# Shaping a minibinder against a Bug family substrate binding protein

Our target is a Bug family tripartite tricarboxylate transporter substrate binding protein from Pseudomonadota, possibly just one domain of it.

Target sequence: MTQTPNTLRRALTMAALAVLGLGTTLASHAQAWPTKPIRIVVGFAPGGTTDVLARLMAQNLTDTLGQTVVIDNKPGASGNIAAAEVARAAPDGYTFLIAPTSVETA

We begin with a minibinder of 70 residues: GPPPPGPYDPRLFGPPTPDREKFVAKLRKVKPKLPPHFLEIAAGPLEKMSEADKEKFVAALEKARDKYLQ

Computed backbone of the complex, before any changes:
Amino acid sequence: MTQTPNTLRRALTMAALAVLGLGTTLASHAQAWPTKPIRIVVGFAPGGTTDVLARLMAQNLTDTLGQTVVIDNKPGASGNIAAAEVARAAPDGYTFLIAPTSVETA
Amino acid sequence: GPPPPGPYDPRLFGPPTPDREKFVAKLRKVKPKLPPHFLEIAAGPLEKMSEADKEKFVAALEKARDKYLQ
Repeated sequence: MTQTPNTLRRALTMAALAVLGLGTTLASHAQAWPTKPIRIVVGFAPGGTTDVLARLMAQNLTDTLGQTVVIDNKPGASGNIAAAEVARAAPDGYTFLIAPTSVETA
Repeated sequence: GPPPPGPYDPRLFGPPTPDREKFVAKLRKVKPKLPPHFLEIAAGPLEKMSEADKEKFVAALEKARDKYLQ
């Protein structure tokens, strides 16, 4: 005939939905970044072509990410001053580097 | 003598970590459309940045690149 007891299937279905609900809630926690302004350290002088491009990119990043992206110019030593600044920064995804490549600056 | 240190210098940052290498690889996808001197290296250790957040940053950077470098 048509039916076997459904109690186990309903219990398993309700348990599966509860597990999925709990998992969904935990996954929602993971999307908090960014929660504060982001700093991009730029290894070029203010006002130059790379700085203008960095500022334009920062504007679009701010619009897309929902937090202010700030440009911090640290020119000098072929980008090493900027790199040293970033090397000291917290490893939390709020400080990034735009600087000359490491290959050739001489 | 050796060339001057660039933006990423292992003497400043230490050897690359697996998390940094993965992130740099994602940034490299953006880099081919940028001027050679524009983007070099992410910050030091990124242990507190999830893979989803790294992907979010790279996607946002690609959008910015496409709007302003065309």

The site includes a target strand around F96 and I98, a helical face running from L53 to L65, and loops bearing W33 and P91. The binder meets it with a short strand, loops and helices. Every structure here is predicted, and every change in binding reflects a computer model's assessment of those interfaces, with nothing measured. Each round makes substitutions in the working design, our best so far, and is compared with it.

## Round 1: Y68I

Let's start in the binder's second helix, where Y68 rests on target L56. With isoleucine there, the design scores about the same, so we keep the original. I68 touches target L56 and M57, suggesting that this greasy patch can take a branched side chain as readily as a ring.

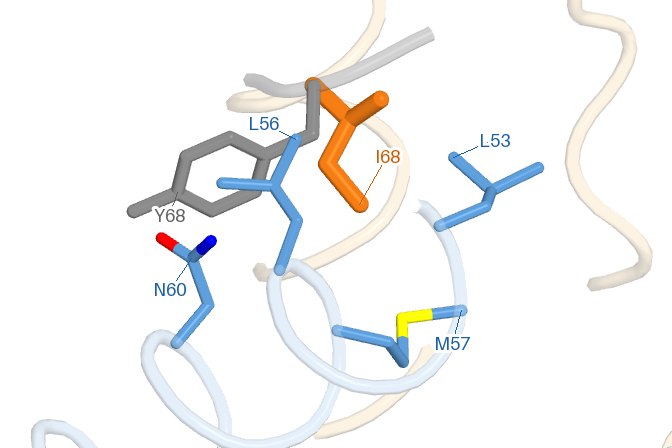
Y68I near target L53, L56, M57 and N60, with the old side chain gray, the new one orange and target residues blue. Only one of the repeated predictions is pictured each time, with dashes for its possible hydrogen bonds; the discussion ignores those that don't recur across predictions.

## Round 2: E40D and L46F

In the binder's strand, E40 leans on target T101, while loop residue L46 grazes target P91. The pair scores level with the working design and is set aside. The shorter D40 only skims the target, and F46 still just brushes P91, so neither offers much new packing.

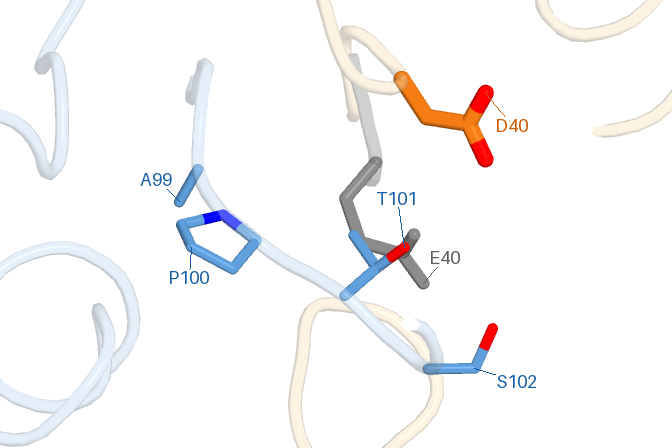
E40D beside target A99, P100, T101 and S102.

## Round 3: A42T and L46E

Binder A42, in the strand, has no lasting target contact, and L46 again sits at the edge of target P91. This variant scores above the working design and replaces it. T42 packs against target L97 and shares a backbone hydrogen bond with it, and binder F38 gains a backbone bond to target T101. E46 remains peripheral. Threonine favors strands, so better strand pairing is a plausible reason, though the two substitutions arrive together.

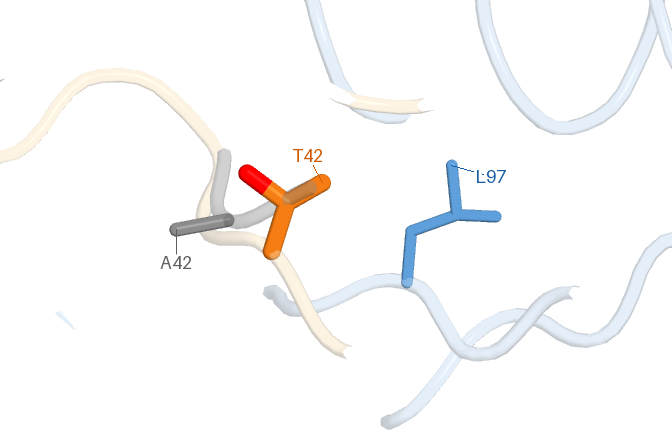
A42T beside target L97.

## Round 4: P5T, T42E and R65T

Binder loop residue P5 touches target N80, T42 pairs with target L97, and helical R65 grazes target M57. The result scores on a par with the working design, which stays. T5 has no steady partner and T65 is still marginal. E42 keeps both the packing and the backbone bond, so that pairing apparently does not require threonine.

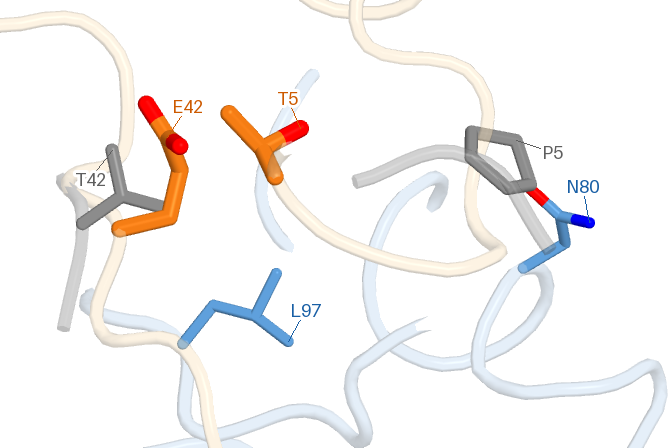
T42E and P5T, with target L97 and N80.

## Round 5: I41P and E46F

Binder strand residue I41 lightly touches target M57, L97 and I98, and E46 skims target P91. Together the substitutions score below the working design. Neither new residue holds a contact, and binder F23 leaves target F96. Proline lacks a backbone NH and fits strands poorly, which makes it the likelier culprit.

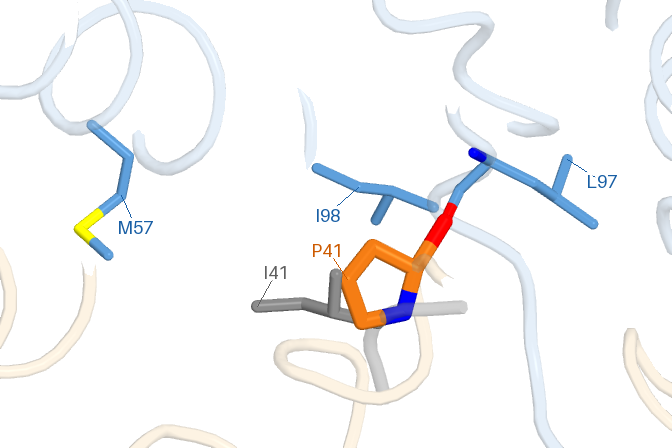
I41P near target M57, L97 and I98.

## Round 6: L39F

Binder L39 points from the strand toward target L53 and I98. Phenylalanine scores much like leucine, and we keep L39. The ring additionally reaches target F44 and T50, but binder P32 and L34 lose their packing on target M57 and T49. Gains and losses may simply cancel.

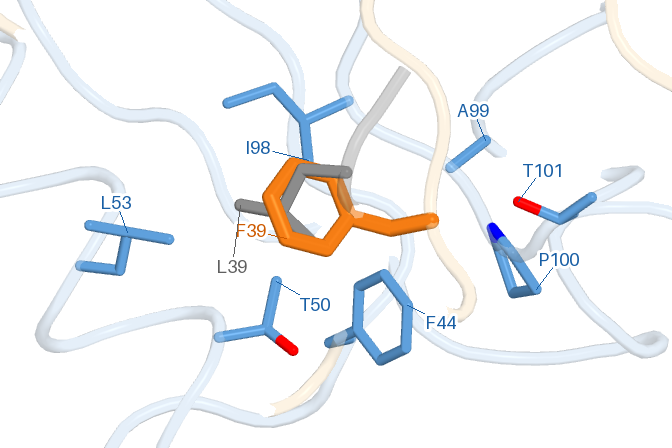
L39F among target F44, T50, L53, I98 and T101.

## Round 7: Y68V

Back to binder Y68 and its contact with target L56. Valine scores no differently to speak of, so tyrosine stays. V68 touches target L53, L56 and M57. As with isoleucine, reaching more residues does not by itself improve predicted binding.

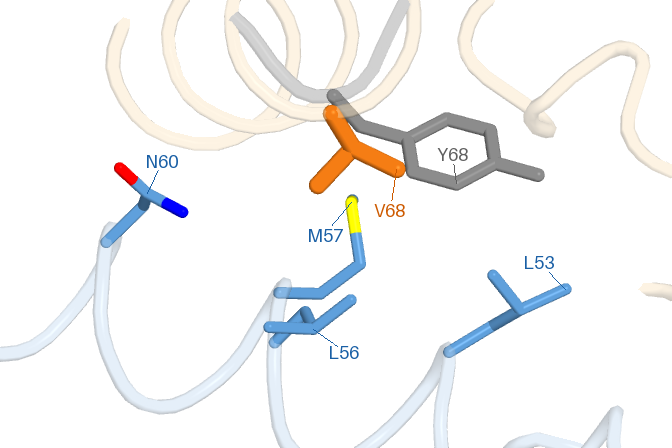
Y68V facing target L53, L56, M57 and N60.

## Round 8: E40Q and P45D

Binder E40 now shares a backbone bond with target A99 and hydrogen bonds to T101, while binder loop residue P45 lies against target A87 and P91. This pair scores below the working design. Q40 preserves those bonds, but D45 loses A87, and binder K48 loses its backbone bond to P91. Perhaps proline's rigidity holds this loop in place.

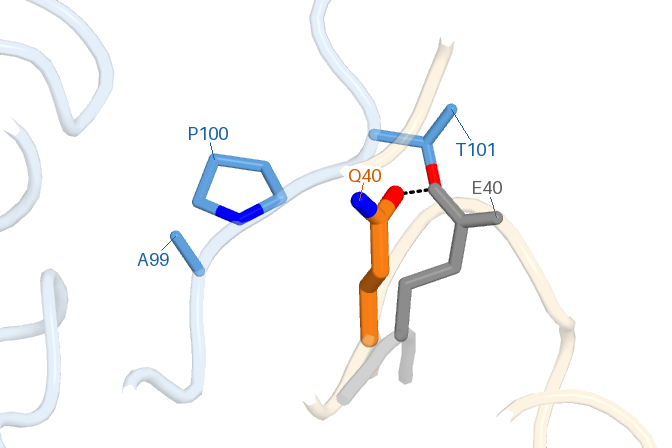
E40Q beside target A99, P100 and T101.

## Round 9: E40Q and A43Y

Take the same E40, bonded to target A99 and T101, along with binder strand residue A43, which sits on target F96. The variant scores below the working design. This time Q40 makes only glancing contact. Y43 forms a backbone bond with target L97 but gives up F96, and binder F38 loses its bond to T101. A bulky ring may be pushing the strand out of position.

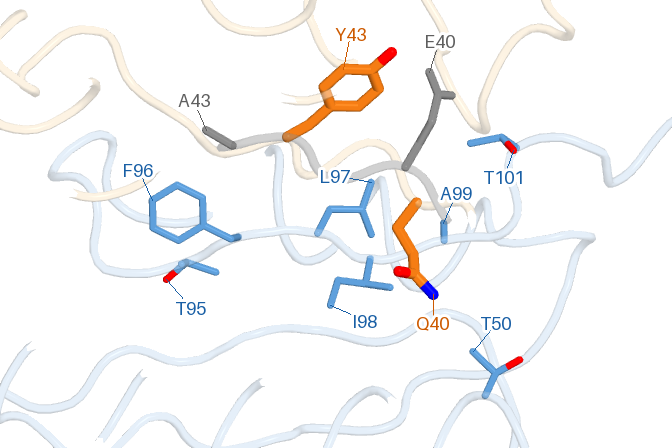
E40Q and A43Y along target T95, F96, L97, I98, A99 and T101.

## Round 10: K48I and R65E

Binder loop residue K48 packs on target P91 and bonds to its backbone, and R65 skims target M57. Again we get a design that scores below the working one. I48 touches target P91 and D92 without the backbone bond, and E65 has no stable contact. Branched isoleucine may constrain the loop awkwardly, although the charge reversal could also matter.

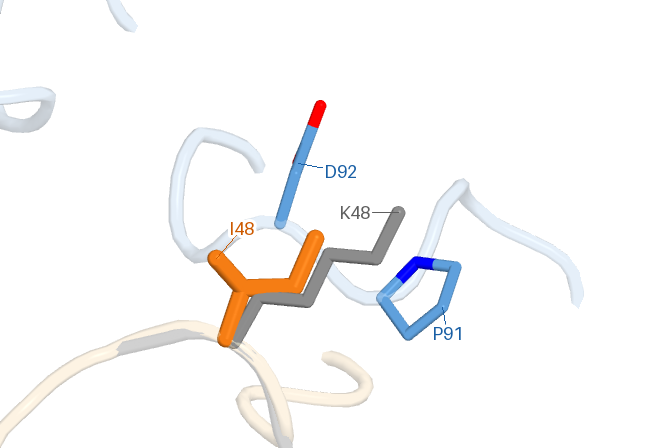
K48I beside target P91 and D92.

## Round 11: E40R, P45L and F57Y

Binder E40 bonds to target A99 and T101, P45 rests on target A87 and P91, and F57, in the second helix, packs against target W33 and F96. The combination scores far below the working design, and the pose shifts. R40 trades its bonds for a salt bridge with target E104, L45 only grazes P91, and Y57 keeps the aromatic neighbors. The new salt bridge seemingly cannot make up for disturbed strand and loop contacts.

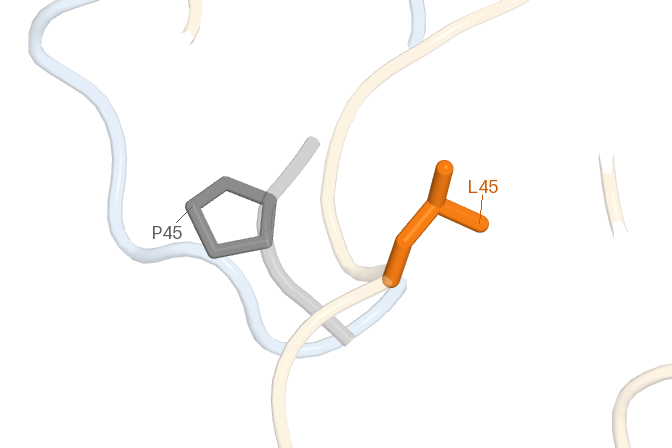
P45L, with the old binder laid onto the new pose and no target residue near enough to draw.

## Round 12: P32G, L34Y and G44E

These are all binder loop positions: P32 touches target M57, L34 contacts target T49, T50 and L53, and G44 bonds to the backbone of target T95. Changing them scores below the working design. G32 loses contact, Y34 merely brushes M57, and E44 lacks the T95 bond. Glycine may allow a backbone shape that glutamate resists, but the blame cannot be divided.

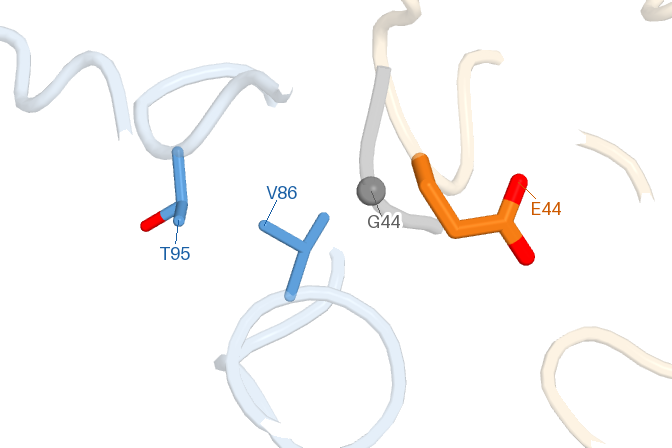
G44E near target V86 and T95.

## Round 13: K31M, F38R and Y68I

In the binder's loops, K31 has no steady partner and F38 bonds to the backbone of target T101. Helical Y68 still lies on target L56. This set scores above the working design, and we carry all three forward. M31 packs on target I98, R38 adds further hydrogen bonding with T101, and I68 covers target L53, L56 and M57. Y68I alone was neutral earlier, so I suspect the loop substitutions, or the combination. Methionine's flexible, nonpolar chain would suit I98.

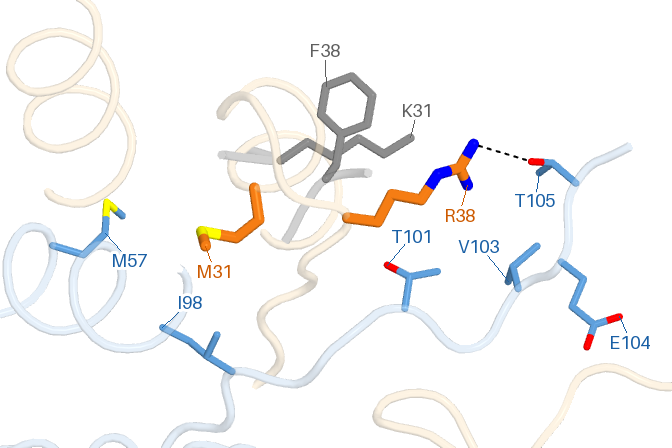
F38R and K31M near target M57, I98, T101 and E104.

## Round 14: A43L

Binder A43 sits on target F96, and now we change it alone. Leucine scores below alanine. L43 still touches F96, but binder R38 loses some of its hydrogen bonding to target T101. Taken with the tyrosine variant, this suggests there is room only for a small side chain.

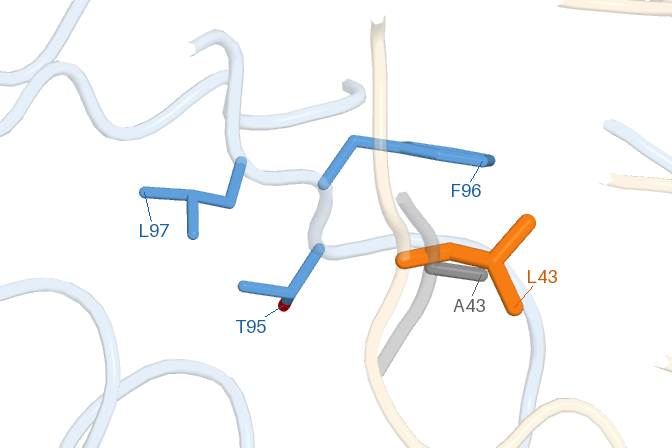
A43L against target T95, F96 and L97.

## Round 15: E46F

Binder E46 makes only slight contact with target P91. With phenylalanine, the design scores above the working design and takes its place. F46 merely grazes target P91 and G93, so its own contacts do not explain the gain. Farther away, binder P5 picks up target F44, and binder Y8 picks up target A83 and L97. Context may matter, since F46 brought no gain in its earlier combinations.

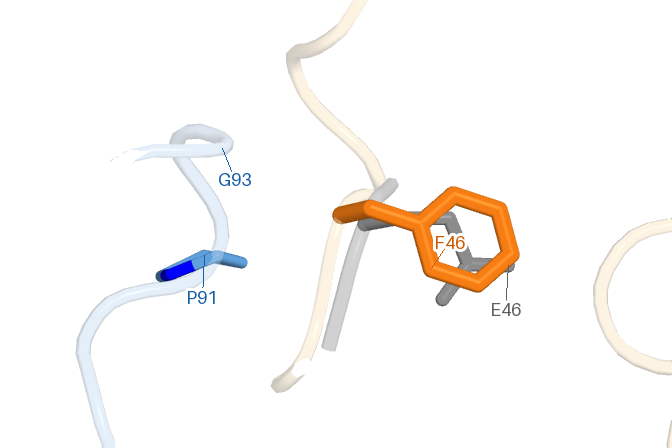
E46F near target P91 and G93.

## Round 16: F57M and I68Y

Binder F57 nestles among target W33, L61 and F96, and I68 covers target L53, L56 and M57. The double substitution scores far below the working design. M57 on the binder retains W33 and F96 but loses target L61, while Y68 only brushes target N60. Tyrosine was acceptable there before, which points toward the lost phenylalanine ring, though the helix loses packing at both positions.

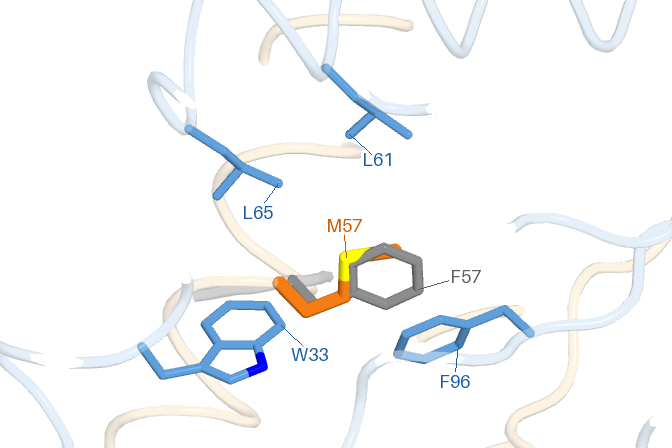
F57M among target W33, L61, L65 and F96.

## Round 17: Y8T, E47D and I68V

Binder loop residue Y8 packs on target A83, L97 and A99, E47 bonds to the backbone of target P91, and I68 contacts target L53, L56 and M57. These smaller side chains score below the working design. T8 holds no contact, and its binder neighbors P5, P7 and D9 each lose an interaction. D47 keeps its bond, and V68 loses L53. Removing the tyrosine probably loosens the N-terminal loop.

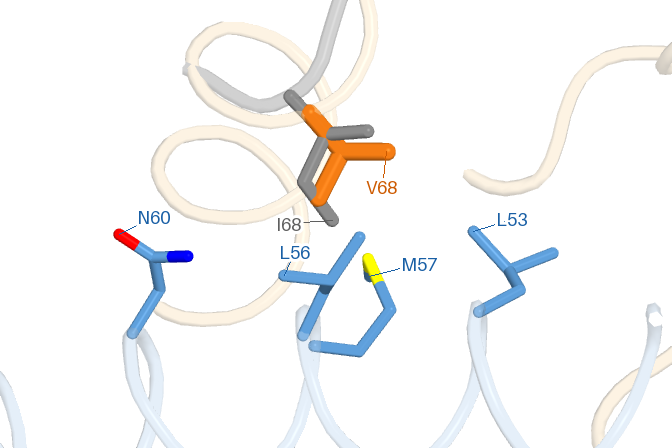
I68V facing target L53, L56, M57 and N60.

## Round 18: F13Y, R38K and A60Y

Binder loop residue F13 rests on target V86 and A87, R38 bonds to target T101, and helical A60 fits against target T64 and L65. The variant scores far below the working design. The model cannot place it reliably, so we have no new contacts to interpret. Crowding by tyrosine at position 60 is a reasonable guess, but no more.

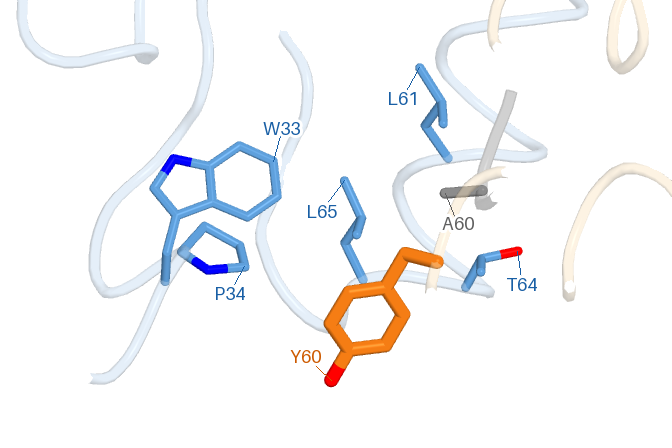
A60Y near target W33, P34, L61, T64 and L65.

## What this target asks of a binder

The best design comes from round 15 and carries K31M, F38R, A42T, L46F and Y68I. It scores far above the start, with a confidently predicted interface.

Final sequence: GPPPPGPYDPRLFGPPTPDREKFVAKLRKVMPKLPPHRLEITAGPFEKMSEADKEKFVAALEKARDKILQ

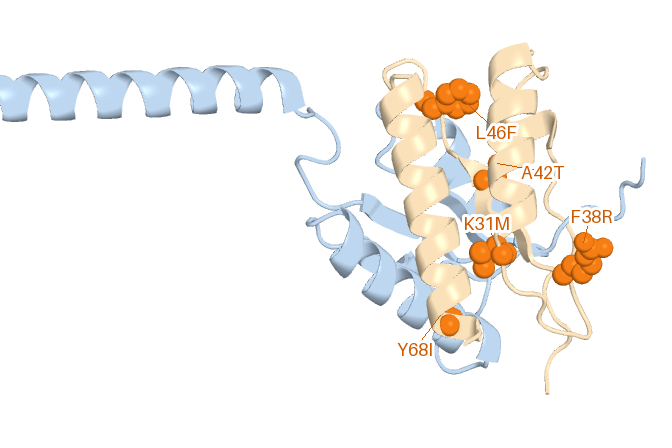
The final complex, with the target pale blue, the binder pale orange and side chains that differ from the start as orange spheres.

The predictions favor a binder whose residues 38 to 44 pair with the target backbone from T101 to T95. That means keeping binder position 43 small, and probably retaining E40 and G44 and keeping proline out of 41. Position 42 accepts threonine and apparently glutamate. Next, binder P45, E47 and K48 hold the loop against target P91, with phenylalanine preferred over glutamate at 46.

Around that backbone pairing, the predictions favor nonpolar packing: binder F57 among target W33, L61 and F96, binder M31 on target I98, and binder Y8 and F13 along the target helix from A83 to A87. Binder position 68 accepts several hydrophobic shapes, and alanine is the cautious choice at 60.

Many of these preferences come from combined substitutions, so hold them loosely. Broadly, predicted binding suffers when changes crowd the strand, break its backbone bonds or those of the adjoining loop, or strip away well-packed aromatic rings.